Designing a binder for a pyridoxamine 5-phosphate oxidase family protein from Haloferax

The most distinctive residue of this site is a tryptophan on a helix of the target, a broad, greasy surface beside a strand-built patch of valine, isoleucine and proline. The target is a pyridoxamine 5-phosphate oxidase family protein from Haloferax, and the chain used may be one domain of it.

Target sequence: MAPEYPESNRVEMTDSEIDRMLRDHGVGVLSFADEGVAYGIPISFGYDEERSKLYFVFLRPGDSSKKSDFAEETARASFTVWEAPSRFEWRSIVAEGELHHIEDDDWERVNEILEDNAWFPSLFSETSPMQDMLGWELRIDHCSGLQRRQA

Starting binder: GDDEFNREKFERFLAKMQDGYARMFDIVFGPDNPEGREEMQEIMRKADEAMEKAKTEEEAYEVLYDLQEEMQELFQEAFQEQFPNGPFFPPGGR

This is the structural model for those sequences.
Amino acid sequence: MAPEYPESNRVEMTDSEIDRMLRDHGVGVLSFADEGVAYGIPISFGYDEERSKLYFVFLRPGDSSKKSDFAEETARASFTVWEAPSRFEWRSIVAEGELHHIEDDDWERVNEILEDNAWFPSLFSETSPMQDMLGWELRIDHCSGLQRRQA
Amino acid sequence: GDDEFNREKFERFLAKMQDGYARMFDIVFGPDNPEGREEMQEIMRKADEAMEKAKTEEEAYEVLYDLQEEMQELFQEAFQEQFPNGPFFPPGGR
Repeated sequence: MAPEYPESNRVEMTDSEIDRMLRDHGVGVLSFADEGVAYGIPISFGYDEERSKLYFVFLRPGDSSKKSDFAEETARASFTVWEAPSRFEWRSIVAEGELHHIEDDDWERVNEILEDNAWFPSLFSETSPMQDMLGWELRIDHCSGLQRRQA
Repeated sequence: GDDEFNREKFERFLAKMQDGYARMFDIVFGPDNPEGREEMQEIMRKADEAMEKAKTEEEAYEVLYDLQEEMQELFQEAFQEQFPNGPFFPPGGR
């Protein structure tokens, strides 16, 4: 479906502006686009600018043998972050890439990045069983942003 | 020696999760979803009551997990109602 609001004040965001927004925000929506069907999950994230990755962490089911449905397969996903302090000033970015499990060797770095994020930052750093957590990374291969500037 | 069940640790996690979900709600939905906010507050009250009753680490963990699942369901429903055509995309994206 095409957007209904073409605006003369809409400007593409630079890579530097995108990076800043991803560093400064800790929440967005992770979506799976499968054959035109969108399934969105609002979620906190960490941003690894050096490696161009987003990290997501979930609690495992306790004794349940049920499989987590979040991203059990390698699949393309998109991640959207936006802010709109007013109807005349807003920014929106979309990062796209593949979801993968976080590798065991990467967890120390991932924990550091998540602890520095303002959202869910230290939720489990003191509890320490990684076995209670599922970790996923979005390997960003395309990212774009659009903003409306006031004046 | 430490307690076998560290209730204070799980109470801190619960508070951090609730604060995070409230901030998440504000960012994603803004002030224009009073019914969703009321439902979020009900979910959080239920989690508080369940944590007060938890007697084991496993029960306390289940409170956190149930909060996660209920909040994810609320966010999915509110997201679909507020953004029925999907998320906003910049020009030049898909």

That tryptophan is the target's Trp119. Nearby lie two more, Trp82 and Trp90, and acidic Glu126 and Asp132. The starting binder, a 94-residue minibinder, met this surface with its first helix, its third helix and its C-terminal loop. Structures and outcomes alike were computed, not measured: each effect came from comparing how a structure prediction model rated the interfaces. Every variant was built from the incumbent, the best design up to that point.

1. Predicted affinity after Lys9Trp + Phe79Arg stood below that of the incumbent, which was kept. Lys9, on the binder's first helix, had rested on the target's Thr127, and Phe79, on the third, against Val29. With both replaced, the model gave no binding pose that could be trusted. Arginine probably suited the greasy surroundings of Val29 poorly, but the pair cannot be separated.

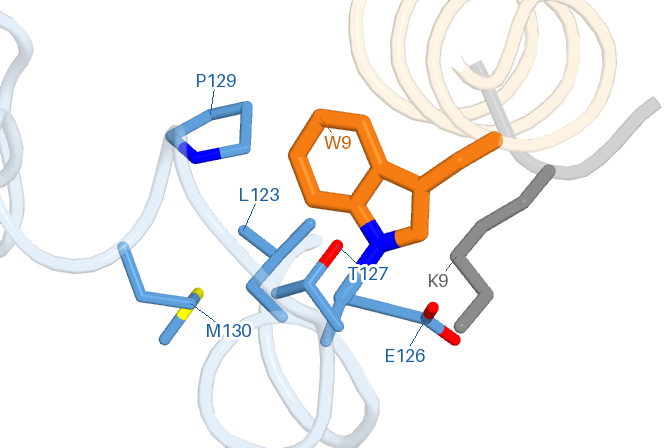
Lys9Trp, with the old side chain in gray, the new one in orange, and the target's residues, including Glu126 and Thr127, in blue. The close-ups each come from a single predicted structure, whose polar contacts are dashed; some don't hold up in repeat predictions, and the text doesn't count them.

2. Judged against the incumbent, the Met24Ile + Phe89Pro variant's predicted hold on the target was firmer, and both replacements were carried forward. Met24, mid-way along the first helix, had touched the target's Val27, Ile43, Ser44 and Phe120. Ile24 kept Val27 and Ile43 and added Pro42 and Trp119, perhaps a better match for a greasy patch. Residue 89, in the C-terminal loop, had no lasting contact before or after, though neighboring Phe88 now reached Trp82. The share owed to each replacement is unknown.

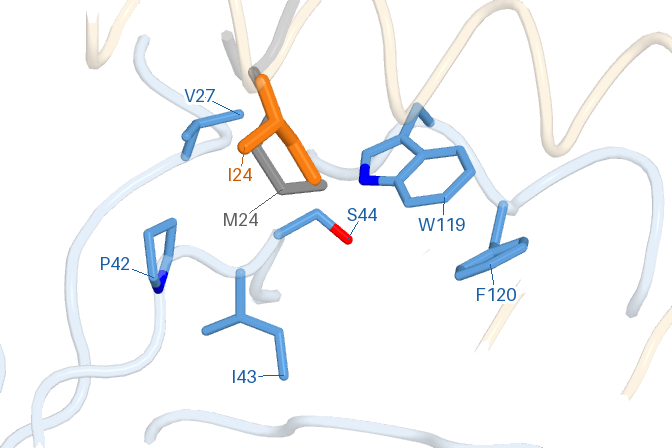
Met24Ile beside the target's Val27, Pro42, Ile43 and Trp119.

3. Here Gly20Leu + Phe88Leu + Gly92Ala raised predicted binding, and all three replacements were carried forward. Gly20, on the first helix, had hardly met the target's Trp119; Leu20 lay against it, plausibly because it supplied a greasy side chain where there had been none. In the loop, Phe88 had rested on Trp82 and Ala84, whereas Leu88 made a hydrogen bond to Trp82 through its own backbone. Residue 92 touched nothing lasting either way. Pro89 gained Trp90, while Ile24 lost Trp119. No single replacement can be credited.

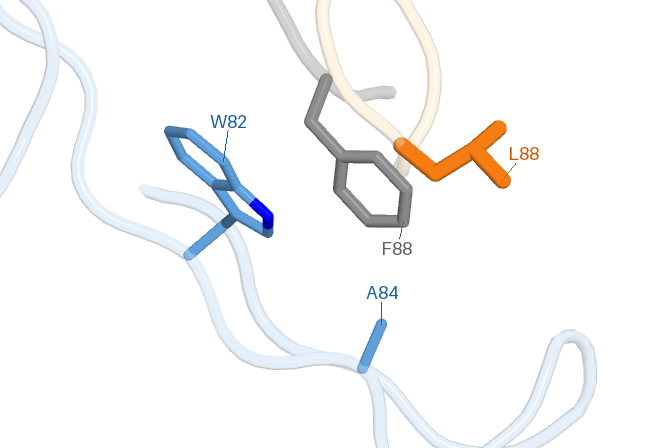
Phe88Leu beside the target's Trp82 and Ala84.

4. Relative to the incumbent, Tyr65Phe + Glu69Tyr made the binder a poorer predicted binder of the target, so the incumbent stayed. Both positions are on the third helix. Phe65 kept all of Tyr65's contacts, with the target's Leu59, Arg60 and Pro61, and residue 69 had no steady partner before or after. The pose moved, and elsewhere Phe79 lost Pro42 and Pro89 lost Trp90. The contacts at the replaced positions do not explain the result.

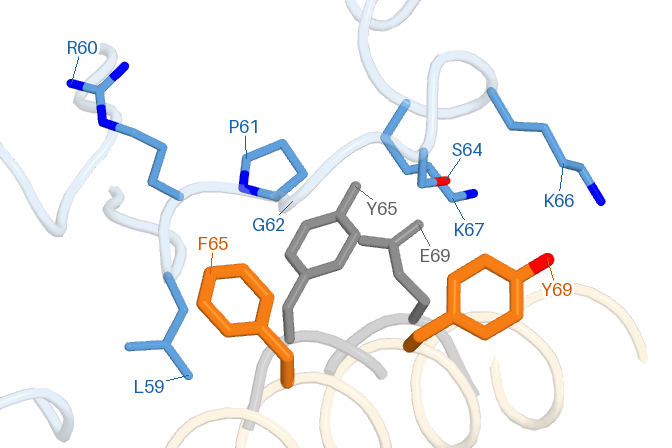
Tyr65Phe + Glu69Tyr near the target's Leu59, Arg60 and Pro61.

5. Predicted affinity after Glu73Asp stood below that of the incumbent, which was retained. This was a lone replacement on the third helix, keeping the negative charge but shortening the side chain. Neither residue held a steady contact with the target. Even so, the pose shifted: Leu20 picked up Ser44, while Phe79 lost Pro42 and Pro89 lost Trp90. Why so small a change mattered is not clear from the contacts.

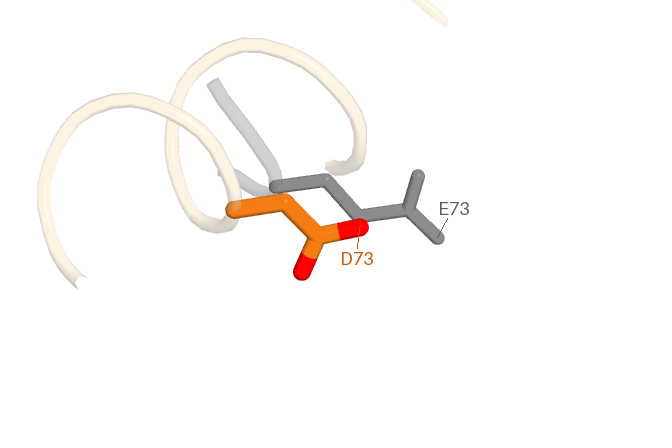
Glu73Asp on the binder's third helix, with no target residue close enough to be drawn.

6. Judged against the incumbent, the Lys9Gly + Leu20Ile + Phe75Tyr variant's predicted hold on the target was much looser, and it was dropped. Residue 9 made only marginal contact with the target's Glu126 either way, and Tyr75, on the third helix, stayed on Pro42 as Phe75 had. The clearest change was at position 20, where isoleucine left Trp119 for Pro121. Losing that aromatic partner may have contributed, but three replacements came together.

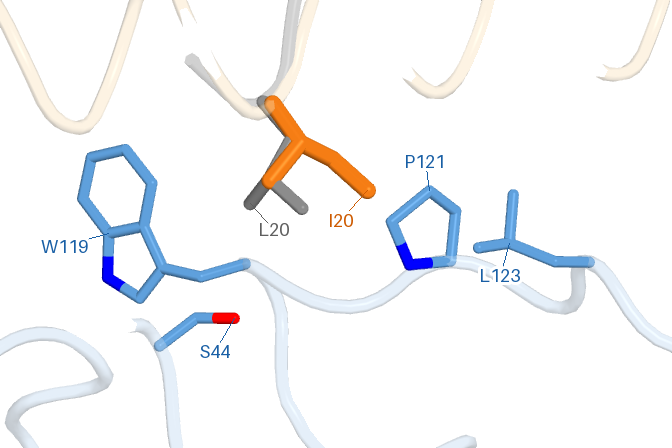
Leu20Ile among the target's Ser44, Trp119, Pro121 and Leu123.

7. Here Ile24Ala lowered predicted binding by a large margin, and the incumbent stayed. Ile24 had lain against the target's Val27, Pro42 and Ile43; Ala24 only grazed Val27 and Pro42. The binder resettled, with Phe13 reaching Leu59, but Val28 lost Pro42. As this replacement was made alone, the loss belongs to it: alanine was probably too small to cover the patch.

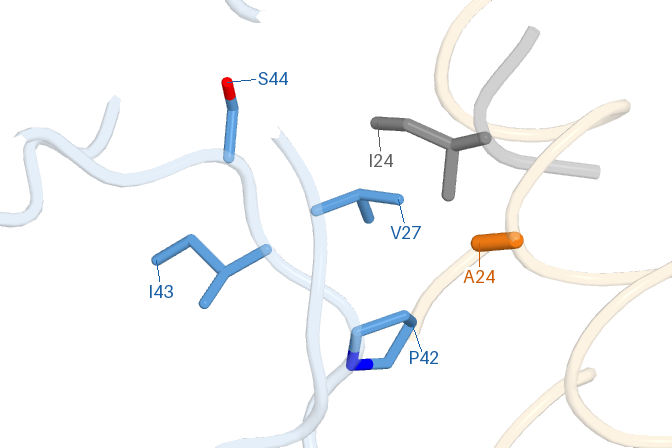
Ile24Ala beside the target's Val27, Pro42 and Ile43.

8. Relative to the incumbent, Val28Met + Gln76Thr made the binder a far poorer predicted binder of the target, and neither replacement was kept. On the first helix, Val28 had touched the target's Pro42 and Trp82; Met28 kept Trp82 but exchanged Pro42 for Val29. On the third, Gln76 had rested on Ile41, while Thr76's side chain hydrogen-bonded to the backbone of Gly40. Ile27 also lost Val27, and Phe79 lost Pro42. Methionine's extra length may have disturbed the fit, though the pair leaves this open.

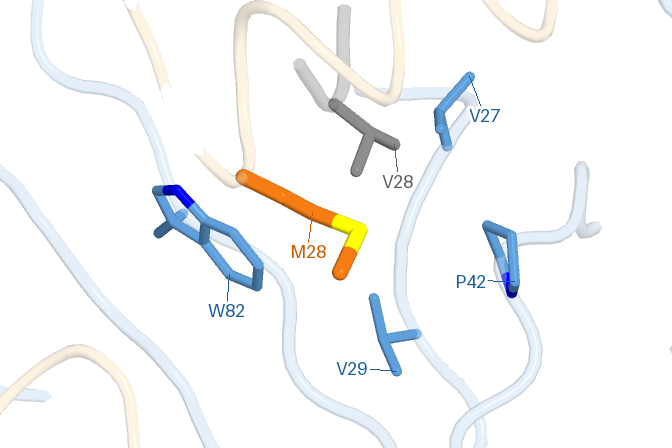
Val28Met beside the target's Val27, Val29, Pro42 and Trp82.

9. Predicted affinity after Tyr61Phe + Phe79Asn stood far below that of the incumbent, which was kept. Both sit on the third helix. Tyr61 had touched the target's Leu59, and its side chain hydrogen-bonded to the backbone of Arg60 and Asp132; Phe61, lacking the hydroxyl, kept only packing, with Leu59 and Asp132. Phe79 had covered Val29, Gly40 and Pro42, and Asn79 held none of them. Lost hydrogen bonds and lost greasy contact both probably counted, in unknown proportion.

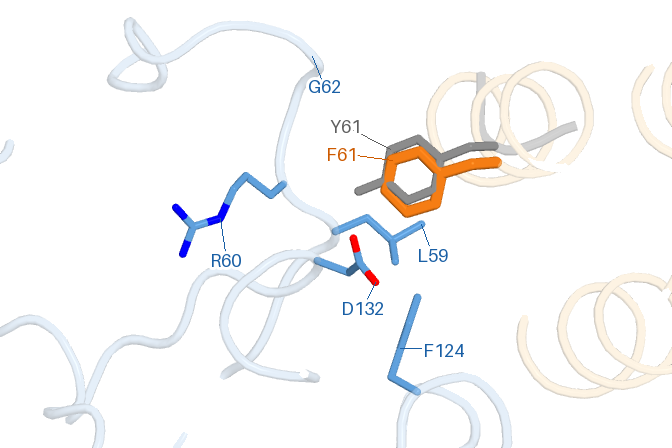
Tyr61Phe near the target's Leu59, Arg60 and Asp132.

10. Judged against the incumbent, the Lys9Met + Lys16Gln + Arg23Val variant's predicted hold on the target was much looser, and it was set aside. All three positions are on the first helix. Lys16 had formed a salt bridge with the target's Glu126 and touched Ser122; uncharged Gln16 met Pro121 instead. Val23 kept Arg23's contact with Trp119, and Lys9 had offered only a faint touch on Glu126. The missing salt bridge is a plausible cause, not an isolated one.

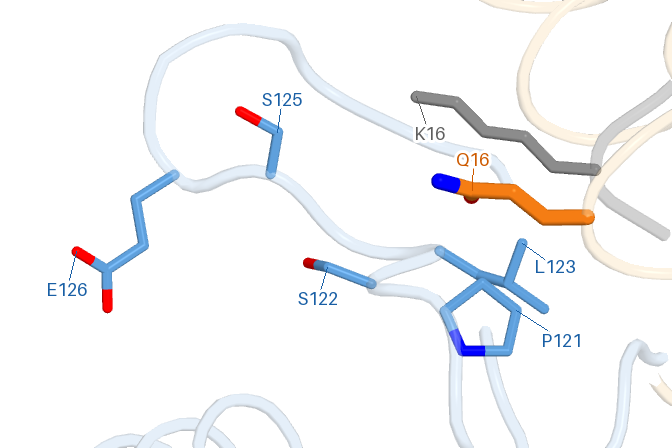
Lys16Gln near the target's Pro121, Ser122 and Glu126.

11. Here Phe13Tyr + Tyr61Lys lowered predicted binding by a large margin, and the incumbent stayed. On the first helix, Phe13 had touched the target's Leu123, Glu126 and Thr127; Tyr13 kept Leu123 and hydrogen-bonded through its side chain to the backbone of Ser122 and Leu123. On the third, Lys61 gained a salt bridge with Asp132 but gave up Leu59 and the hydrogen bonds of Tyr61. The new polar contacts apparently did not make up for what was lost, including loop contacts with Trp82 and Trp90.

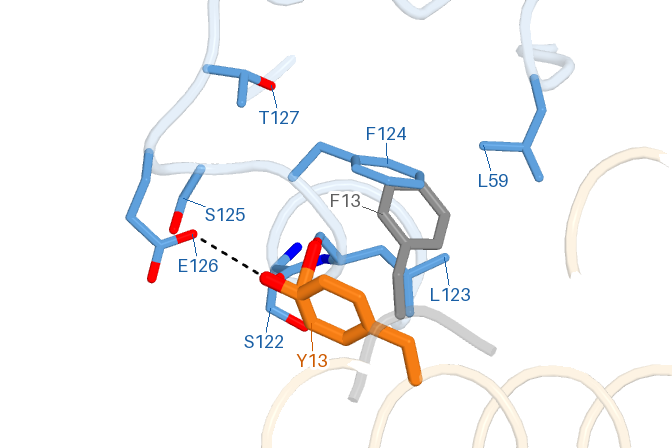
Phe13Tyr near the target's Ser122, Leu123, Glu126 and Thr127.

12. Relative to the incumbent, Leu20Thr + Leu64Tyr + Tyr65Trp made the binder a far poorer predicted binder of the target, and it was not adopted. Leu20 had lain against the target's Trp119, Leu64 had only brushed Leu59, and Tyr65 had covered Leu59, Arg60 and Pro61. The model offered no reliable pose for the variant, so its new contacts cannot be read. Two bulkier aromatic side chains may have crowded the third helix.

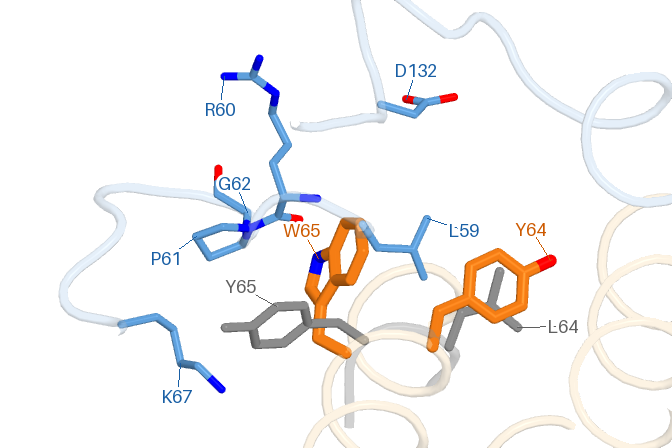
Leu64Tyr + Tyr65Trp, with the variant laid onto the earlier design's pose, near the target's Leu59, Arg60 and Pro61.

13. Predicted affinity after Gln72Glu + Phe75His + Pro89Glu stood below that of the incumbent, which remained in place. On the third helix, Glu72 scarcely met the target's Phe58, where Gln72 had rested, while His75 kept Phe75's contact with Pro42. In the loop, Pro89 had touched Trp82 and Trp90, and Glu89 held neither. A charged side chain probably suited those aromatic neighbors less well, but the three effects are mixed.

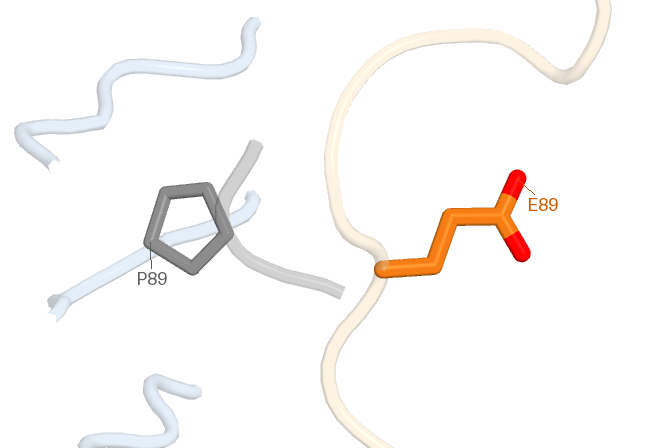
Pro89Glu, with the old binder laid onto the new pose and no target residue close enough to be drawn.

14. Judged against the incumbent, the Arg12Asn + Phe75Gly + Pro89Phe variant's predicted hold on the target was looser, and the incumbent was kept. On the first helix, Arg12 had formed a salt bridge with the target's Glu126; Asn12, without the charge, had no steady contact. Gly75, with no side chain to offer, just skimmed Gly40 and Pro42. In the loop, Phe89 moved from Trp82 and Trp90 to Ser92. Any of these losses could have contributed.

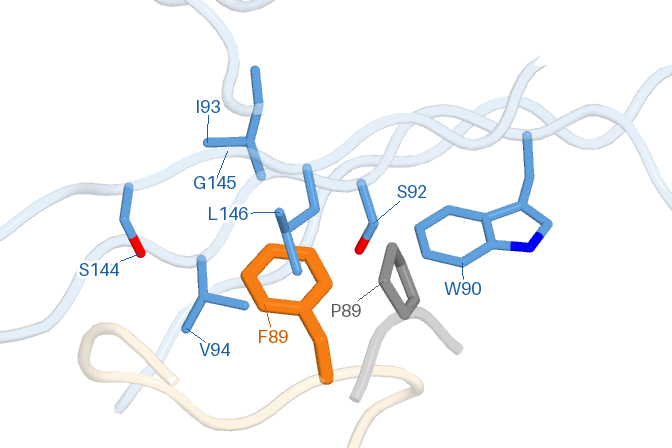
Pro89Phe, with the old binder laid onto the new pose, near the target's Trp90 and Ser92.

15. Here Gln76Ala raised predicted binding, and the replacement was carried forward. Gln76, on the third helix, had rested on the target's Ile41; Ala76 made only light contact with Gly40, Ile41 and Pro42. In the loop, Leu88 gained Ser92. As a lone replacement it earns the credit, perhaps because a small, nonpolar side chain sat more easily here than a longer polar one.

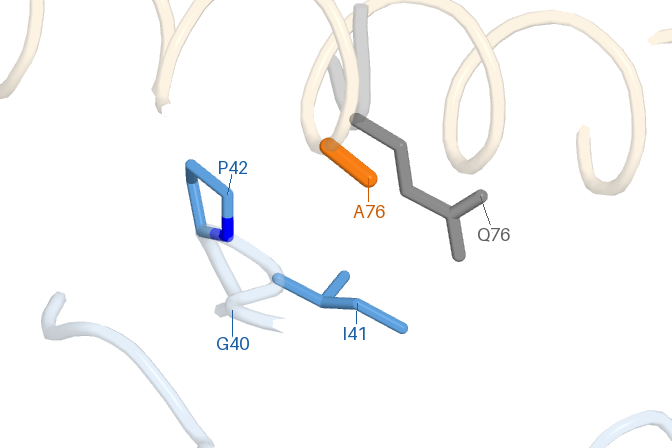
Gln76Ala beside the target's Gly40, Ile41 and Pro42.

The last variant was the best overall, predicted to bind far better than the starting binder. It carried Gly20Leu, Met24Ile, Gln76Ala, Phe88Leu, Phe89Pro and Gly92Ala.

Final binder: GDDEFNREKFERFLAKMQDLYARIFDIVFGPDNPEGREEMQEIMRKADEAMEKAKTEEEAYEVLYDLQEEMQELFAEAFQEQFPNGPLPPPAGR

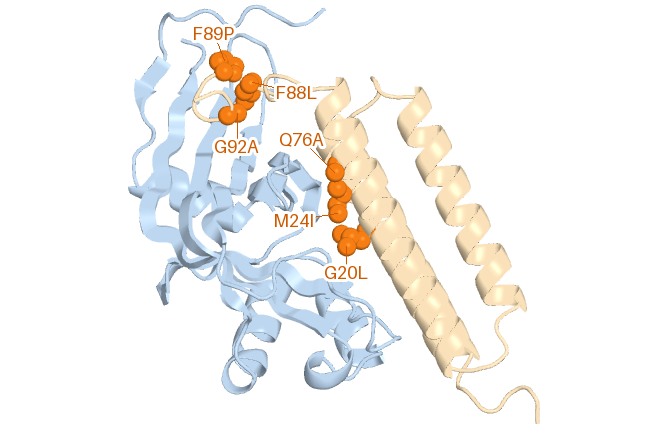
The whole final complex, with the target in pale blue, the binder in pale orange, and side chains that differ from the start as orange spheres.

What this target wants from a binder

The predictions favored a greasy first helix flanked by positive charge. Position 24 had the firmest evidence: isoleucine covered the target's Val27, Pro42 and Ile43, and alanine alone cost a great deal. Leucine at 20, facing Trp119, and valine at 28, facing Pro42 and Trp82, were also favored, though their alternatives were tried only in groups. Arg12 and Lys16 both paired with Glu126, and variants that removed either charge did worse.

On the third helix, the predictions favored tyrosine at 61, which combined packing on Leu59 with hydrogen bonds to the backbone of Arg60 and Asp132, and tyrosine at 65. Phenylalanine was favored at 75 and 79, near Pro42. Every alternative at these four positions lost, but always alongside other replacements. Alanine suited 76, and Glu73 was best left alone, for reasons the contacts do not show.

In the loop, proline at 89 near Trp90 was favored over glutamate or phenylalanine, again with doubt from accompanying changes. The main things to avoid were polar or charged side chains at 79, undersized ones at 24, and the loss of positive charge facing Glu126.